# Shaping a minibinder for a ParB/Sulfiredoxin domain protein

The starting design is a 63-residue minibinder with three helices, modelled against a bacterial ParB/Sulfiredoxin domain-containing protein.

Target sequence: MTLNGEEHSGQGNLTMASEQQDEALEAALRQAIRAQYHFRASEQGLLAWDVRRLVRLSRDLPVQAVALGEIAELEQVHWYGHDAASPTVRSVVAHCQLMMAADLAYPILLDSAGRVMDGMHRIGKALLLGHSHIEASRFAVDPEPDYQGCDPDTLPYDD

Starting binder: RRIDLSRMSPEELDRFIEEFDRRLREEPGAPIDRSAKMKVSALKAAGYPGAERALERFRRQRR

A model of the two together, with the target as the first chain:
């Protein structure tokens, strides 16, 4: 709500109860790290990275503007195909809702080859808004996966 | 520096935002690390004053 960028009574918000600000901050932090794992297919089976570990490892990387036209994965099947979900109307709408909920202030994360490790829905939102660039950080050396040959249903998840 | 926003007072969070914005003003175009950018972005989403202005300055400097 306060994220609408509308009017502002930001000074009035400073006089609000600290409990309300604590709840908003917790929600914002959850929004910043929505996925717990990043997955990739490989010859070794499914690879998984704990996204919180990726956030930790990327903390000192600079944030740069990256041209959306250079993100090659936009030209590849990403959420669908092979063993993945089918692009039904409901599935497409679910992805659109995630794009609409995305906050572009949070930089995306790229591996050393420029593949997206976190933030594909933010990229989708930037494209819908007609932007040419998106804020990103990029690993120089790719972190090792936390799991190889894994079944996503067996991985530990936080509540 | 390791900063845990969830353990900081509102005054400490305001100072964090001001320090971020001050560095943008004094060192335009200097590299800003991902951790700092993520934290100010979360503070903007949480409604903290000054975070919106700081993020707008960041964007302008990176265009």
């Amino acid at each position: 709500m306060t994220l609408n960028g509308e009017e502002h009574s930001g000074q009035g918000n400073l006089t609000m109860a600290s409990e309300q600000q604590d709840e908003a901050l917790e929600a914002a932090l959850r929004q910043a790290i929505r996925a717990q794992y990043h997955f990739r297919a490989s010859e070794q089976g499914l690879l998984a990275w704990d996204v919180r570990r990726l956030v930790r490892l990327s903390r000192d990387l600079p944030v740069q503007a990256v041209a959306l036209g250079e993100i090659a994965e936009l030209e590849q099947v990403h959420w669908y195909g092979h063993d993945a979900a089918s692009p039904t109307v409901r599935s497409v709408v679910a992805h659109c809702q995630l794009m609409m909920a995305a906050d572009l202030a949070y930089p995306i994360l790229l591996d050393s080859a420029g593949r997206v490790m976190d933030g594909m829905h933010r990229i989708g939102k930037a494209l819908l808004l007609g932007h040419s660039h998106i804020e990103a950080s990029r690993f120089a050396v790719d972190p090792e996966p936390d799991y190889q040959g894994c079944d996503p249903d067996t991985l530990p998840y936080d509540d | 520096r390791r900063i845990d926003l969830s353990r900081m007072s509102p005054e400490e969070l305001d100072r964090f935002i001001e320090e971020f914005d001050r560095r943008l003003r004094e060192e335009p175009g200097a590299p800003i690390d991902r951790s700092a950018k993520m934290k100010v972005s979360a503070l903007k989403a949480a409604g903290y004053p000054g975070a919106e202005r700081a993020l707008e300055r960041f964007r302008r400097q990176r265009r």

The binder's second helix makes most of the contacts. At one end, Arg34 lies against target Ser58, Leu109 and Ser137. In the middle, Lys37, Met38 and Ser41 cover the target's Ala105–Pro107 loop, and further along Ala42 and Ala46 meet a target helix carrying Leu25 and Leu29. Phe58 reaches from the third helix to target Val63 and Glu135.

All structures and effects here are computed predictions, with no experiment to confirm them. Each step is compared with the parent sequence, the best design up to that point.

## 1. Leu13, Tyr48 and Arg62

What follows from mutating Leu13 to Gly, Tyr48 to Arg and Arg62 to Pro?

The variant ranks far worse and is dropped. In the parent sequence, Tyr48 rests on target Gln21 while the other two only graze the target. The variant cannot be placed reliably. Glycine and proline may destabilize the first and third helices, but no single mutation can be blamed.

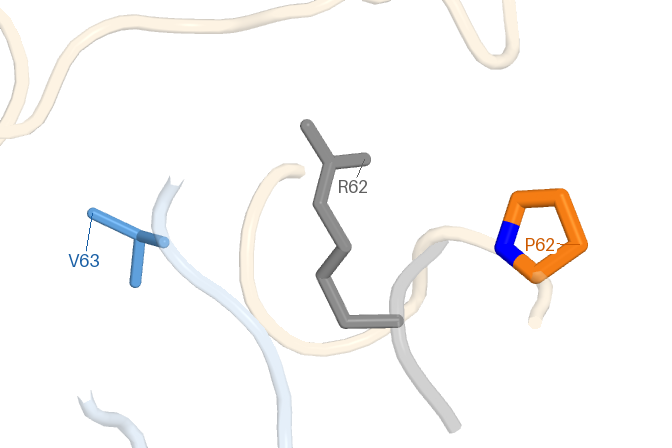
Arg62 to Pro near target Val63, overlaid on the parent pose, with the old side chain gray, the new one orange and the target blue. Throughout, dashed lines are the polar contacts of just the one model drawn; some don't hold up in repeat predictions, and the text doesn't count them.

## 2. Asp33, Lys37 and Ala42

How does the design respond to Asp33 to Thr, Lys37 to Met and Ala42 to Thr?

The modelled interaction gets much stronger, and this becomes the parent sequence. Thr33 still touches target Asp60, without setting one negative charge beside another. Met37 keeps the nonpolar contacts with target Val63 and Pro107, giving up lysine's salt bridge to Glu135 and hydrogen bond to the Ala105 backbone. Thr42 meets target Ala28 and Leu29, where alanine met Leu29 and Tyr106.

Binder Arg34 also gains a salt bridge to target Asp118 and loses a backbone hydrogen bond to Arg59. Less repulsion and closer packing are plausible causes, though the three mutations share the credit.

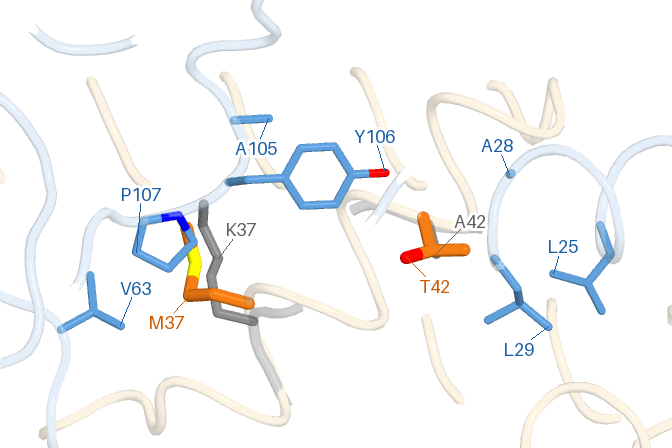
Ala42 to Thr and Lys37 to Met, with target Ala28, Leu29, Val63, Tyr106 and Pro107.

## 3. Arg34

What does Arg34 to Pro do?

It is predicted to be very harmful and is discarded. Arginine pairs with target Asp118 and hydrogen-bonds to the backbone of Leu61 and Pro107. Proline has no charge, little reach and no backbone NH, which may be why no dependable binding position emerges.

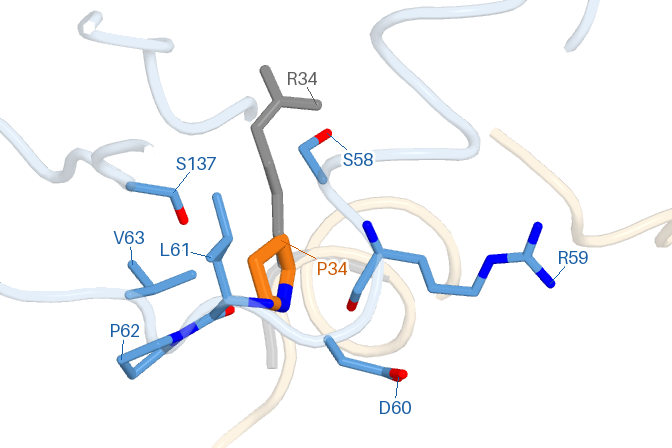
Arg34 to Pro, overlaid on the parent pose, with target Ser58, Leu61 and Ser137.

## 4. Glu11

How does Glu11 to Leu fare?

It ranks far worse, so glutamate stays. Neither residue makes a lasting target contact from this first-helix position. Binder Met38 loses contact with target Pro107, but the contacts do not explain so large a drop.

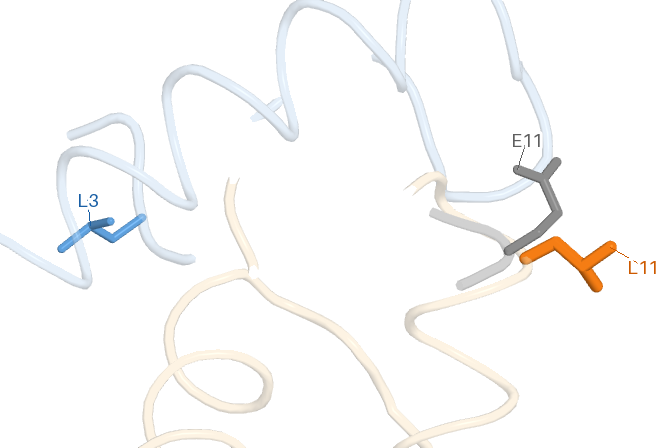
Glu11 to Leu, shown with target Leu3.

## 5. Arg2

What is the effect of Arg2 to Lys?

The mutation is predicted to be harmless but brings no gain, and is not kept. Arg2 lies in a loop near the similarly positive target Arg59, whereas lysine has no consistent partner. That apparent repulsion probably costs little.

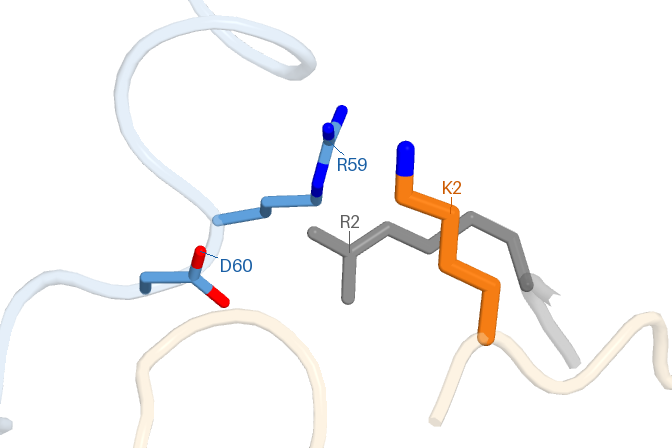
Arg2 to Lys, with target Arg59 and Asp60.

## 6. Ile32, Arg34 and Met38

Where do Ile32 to Pro, Arg34 to Leu and Met38 to Asp lead?

They are expected to reduce affinity sharply and are rejected. The complex becomes uncertain, and each mutation offers a possible reason. Proline could disrupt Ile32's backbone hydrogen bond with target Val63, leucine cannot form a salt bridge with target Asp118, and aspartate puts a charge where methionine covered target Tyr106 and Pro107.

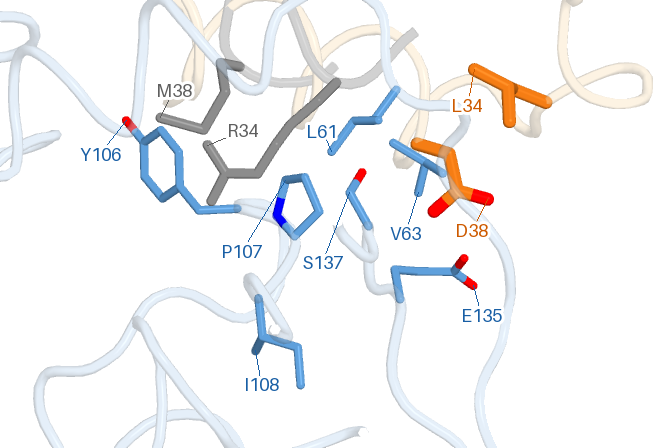
Arg34 to Leu and Met38 to Asp, overlaid on the parent pose, with target Leu61, Tyr106 and Pro107.

## 7. Met37, Thr42 and Phe58

What happens with Met37 to Tyr, Thr42 to Ala and Phe58 to Leu?

The modelled interaction gets much weaker, and the parent sequence stands. Tyr37 adds a contact with target Glu135, but Ala42 loses target Ala28 and Leu29, and Leu58 loses target Val63 and Glu135. The binder shifts, bringing its Arg62 against target Val63 and Gln64 while breaking Arg34's salt bridge and Ser41's hydrogen bond to target Ala105. The two smaller side chains may no longer brace the original pose.

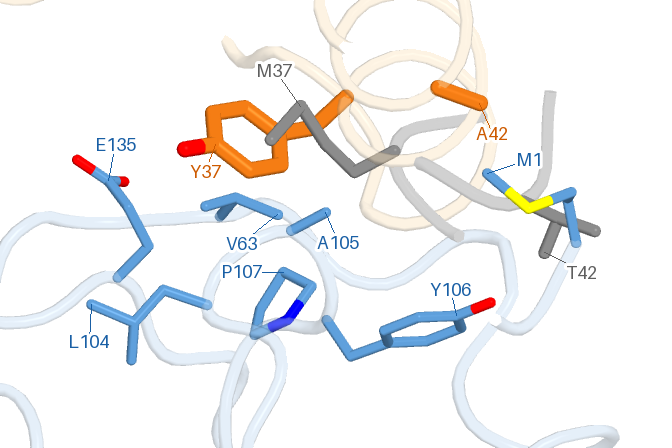
Met37 to Tyr and Thr42 to Ala, with target Val63, Tyr106, Pro107 and Glu135.

## 8. Thr42, Leu43 and Phe58

How do Thr42 to Ile, Leu43 to Asn and Phe58 to Leu rank together?

They rank far worse and none is kept. With no trustworthy placement, only the old contacts offer clues. Isoleucine may crowd target Ala28 and Leu29, and asparagine makes a position skimming target Leu25 polar. Leu58 also features in step 7, which hints at a role for the aromatic ring without isolating it.

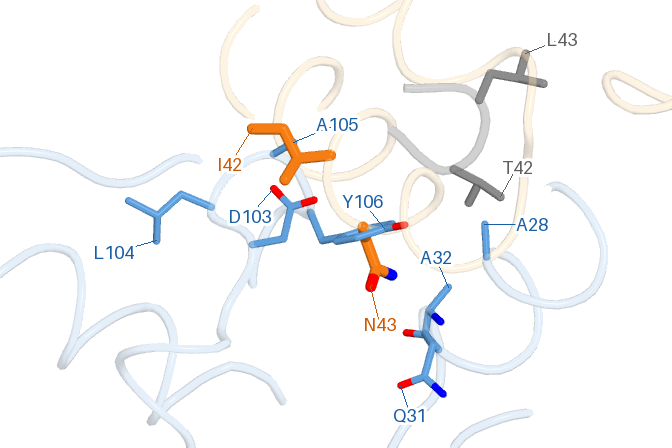
Thr42 to Ile and Leu43 to Asn, overlaid on the parent pose, with target Ala28, Ala32 and Tyr106.

## 9. Phe58

What comes of Phe58 to Tyr?

This mutation is expected to enhance affinity and joins the parent sequence. The ring leaves target Val63 but stays against Glu135, with which it now forms a hydrogen bond. Tyrosine differs only by a hydroxyl, a good donor for a carboxylate, so that bond is the likely source of the gain.

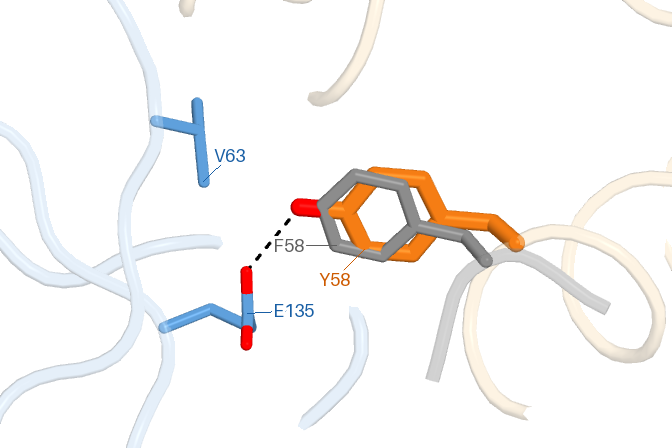
Phe58 to Tyr, with target Val63 and Glu135.

## 10. Ala46

What does Ala46 to Tyr bring?

The design ranks worse, so alanine remains. Its methyl group nestles against target Ala24 and Leu25, whereas tyrosine merely brushes target Ala28 in a shifted pose. The helices seem to approach too closely here for a large ring.

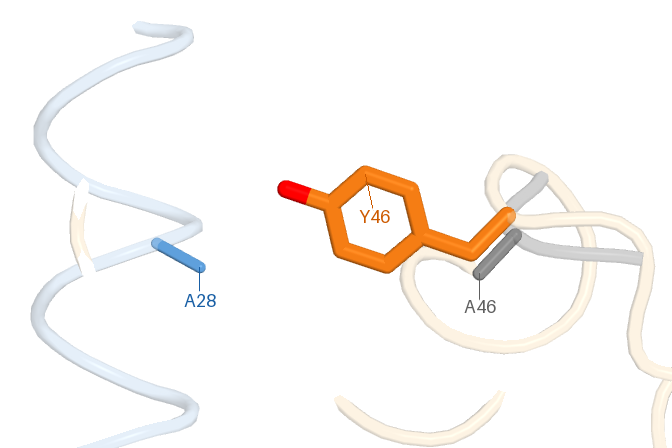
Ala46 to Tyr near target Ala28, with the old binder overlaid on the new pose.

## 11. Ser6, Met38 and Thr42

How do Ser6 to Asp, Met38 to Ile and Thr42 to Asn affect the design?

The combination is predicted to be strongly harmful and is set aside. In the parent sequence, Ser6 grazes target Leu29, Met38 covers target Tyr106 and Pro107, and Thr42 now hydrogen-bonds to Tyr106 besides touching Ala28 and Leu29. The variant has no reliable pose. Branched isoleucine may fit less well than flexible methionine, and the more polar newcomers may suit target Leu29 poorly.

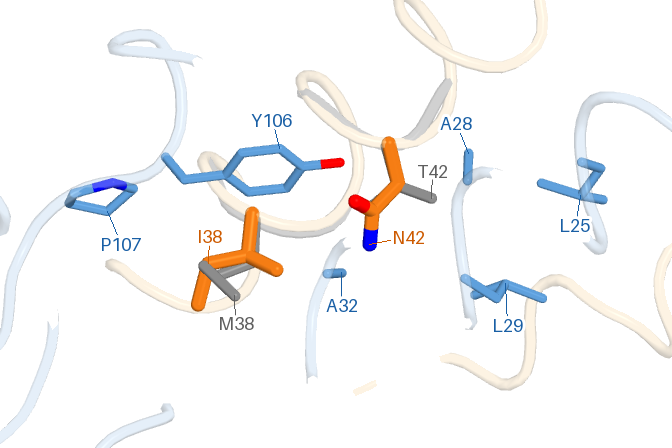
Thr42 to Asn and Met38 to Ile, overlaid on the parent pose, with target Ala28, Leu29, Tyr106 and Pro107.

## 12. Ile32, Arg34 and Tyr48

What results from Ile32 to Val, Arg34 to Ile and Tyr48 to Ser?

The modelled interaction weakens, and the parent sequence holds. Val32 and Ile34 preserve the backbone hydrogen bonds to target Val63 and Leu61, while Ser48 loses a faint contact with target Gln21. Ile34 lies among arginine's old neighbours but lacks its bonds to target Asp118 and Pro107, suggesting that packing cannot replace them. As the pose shifts, binder Ile3 and Met8 gain contacts, and Met38, Thr42 and Ala46 lose some.

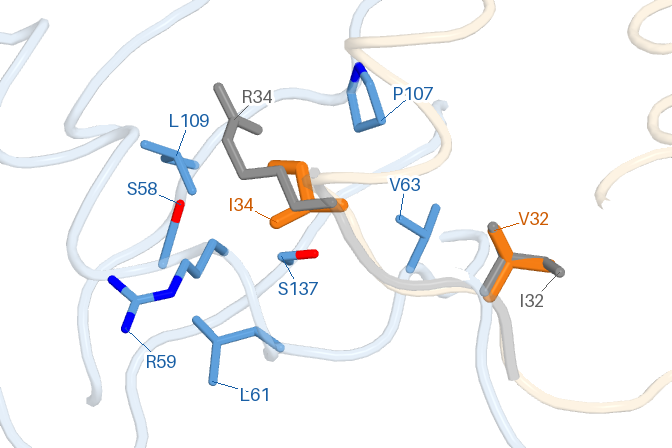
Arg34 to Ile and Ile32 to Val, with target Leu61, Val63 and Pro107 and the old binder overlaid on the new pose.

## 13. Arg34, Leu43 and Ala46

What about Arg34 to Leu, Leu43 to Met and Ala46 to Asn?

Predicted affinity falls steeply, and the mutations are dropped. No convincing complex forms in the model. Losing the salt bridge to target Asp118 is one likely factor, and asparagine may be too large and polar beside target Ala24 and Leu25. Leu43 hardly reaches the target, so methionine's part is unclear.

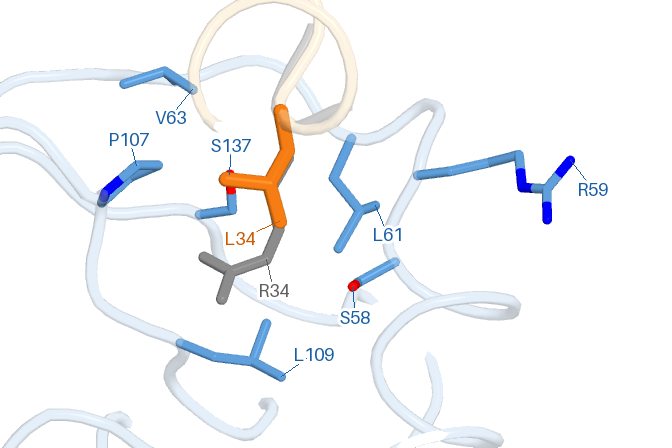
Arg34 to Leu, overlaid on the parent pose, with target Ser58, Pro107, Leu109 and Ser137.

## 14. Arg34

How does Arg34 to Glu compare with the parent sequence?

It ranks far worse, and arginine is retained. The binder adopts a different pose, with Glu34 hydrogen-bonded to target His121 and close to the negative Asp118. Reversing the charge turns attraction into repulsion, consistent with a site that prefers a long, positive hydrogen-bond donor.

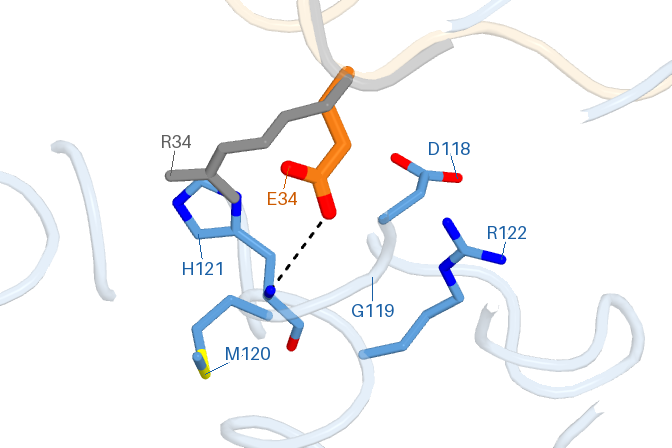
Arg34 to Glu, with target Asp118, His121 and Arg122 and the old binder overlaid on the new pose.

## 15. Leu13

What does Leu13 to Lys change?

The ranking stays about the same, so leucine is kept. Lysine rests on target Leu25, which leucine only skims, while binder Met38 loses target Pro107. These changes may offset each other or simply matter little.

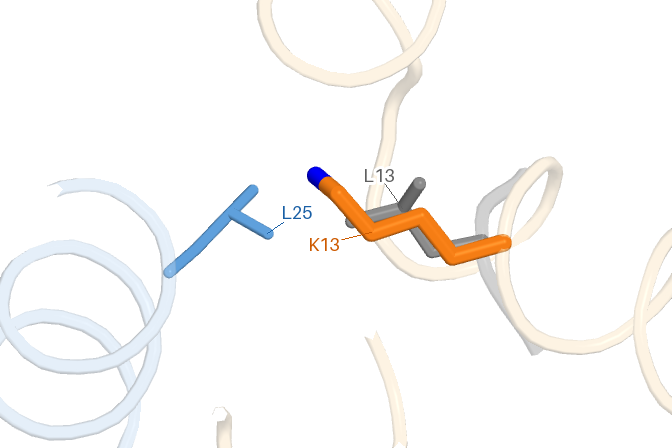
Leu13 to Lys beside target Leu25.

## 16. Arg2, Ala46 and Leu55

What follows from Arg2 to Ala, Ala46 to Val and Leu55 to Asn?

They are expected to reduce affinity greatly and are not adopted. Ala2 leaves target Arg59 for Val55 and Arg56, Val46 still meets target Ala24 and Leu25, and Asn55, like leucine, grazes target Ala105. However, binder Thr42 loses target Ala28 and Leu29, and Met38 loses target Pro107. Valine may wedge the helices apart, or asparagine may loosen the binder's fold.

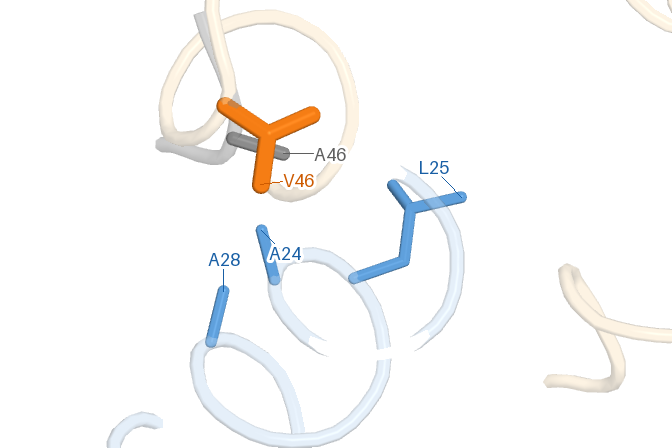
Ala46 to Val, with target Ala24, Leu25 and Ala28.

## What the target wants

The best design comes from step 9 and ranks far better than the start, with a confidently predicted interface. It carries Asp33 to Thr, Lys37 to Met, Ala42 to Thr and Phe58 to Tyr.

Final binder: RRIDLSRMSPEELDRFIEEFDRRLREEPGAPITRSAMMKVSTLKAAGYPGAERALERYRRQRR

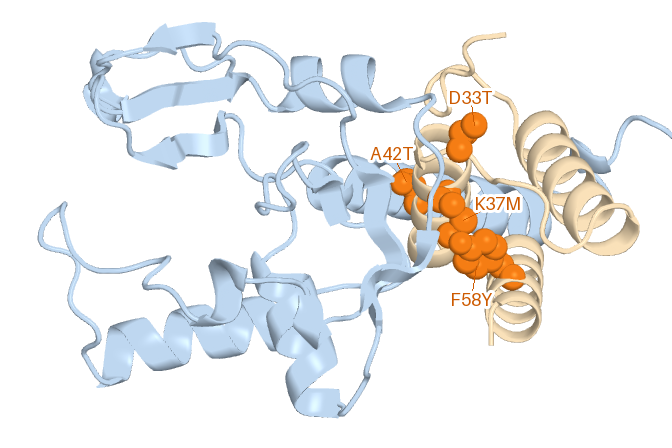
The final complex, with the target pale blue, the binder pale orange and side chains that differ from the start as orange spheres.

The predictions favor an interface built on the binder's second helix and anchored by Arg34, which reaches target Asp118 and the Pro107 backbone. Nearby, binder Ile32, Arg34 and Ser35 pair backbone to backbone with the target. Ser41's hydrogen bond to target Ala105 and Lys44's salt bridge to target Asp103 are also present, though neither position is tested.

As a group, the predictions prefer neutral Thr33 beside target Asp60, nonpolar Met37 and Met38 over the target surface around Pro107, and compact Thr42 between target Leu29 and Tyr106. Single mutations support a tiny side chain at binder position 46 and a hydrogen-bonding aromatic ring at 58, facing target Glu135.

The models argue against replacing Arg34 or enlarging Ala46 and, less directly, against putting proline or glycine in helices or charge on the nonpolar patch. They also favor keeping Glu11, a reminder that a residue without steady target contacts is not necessarily free to change.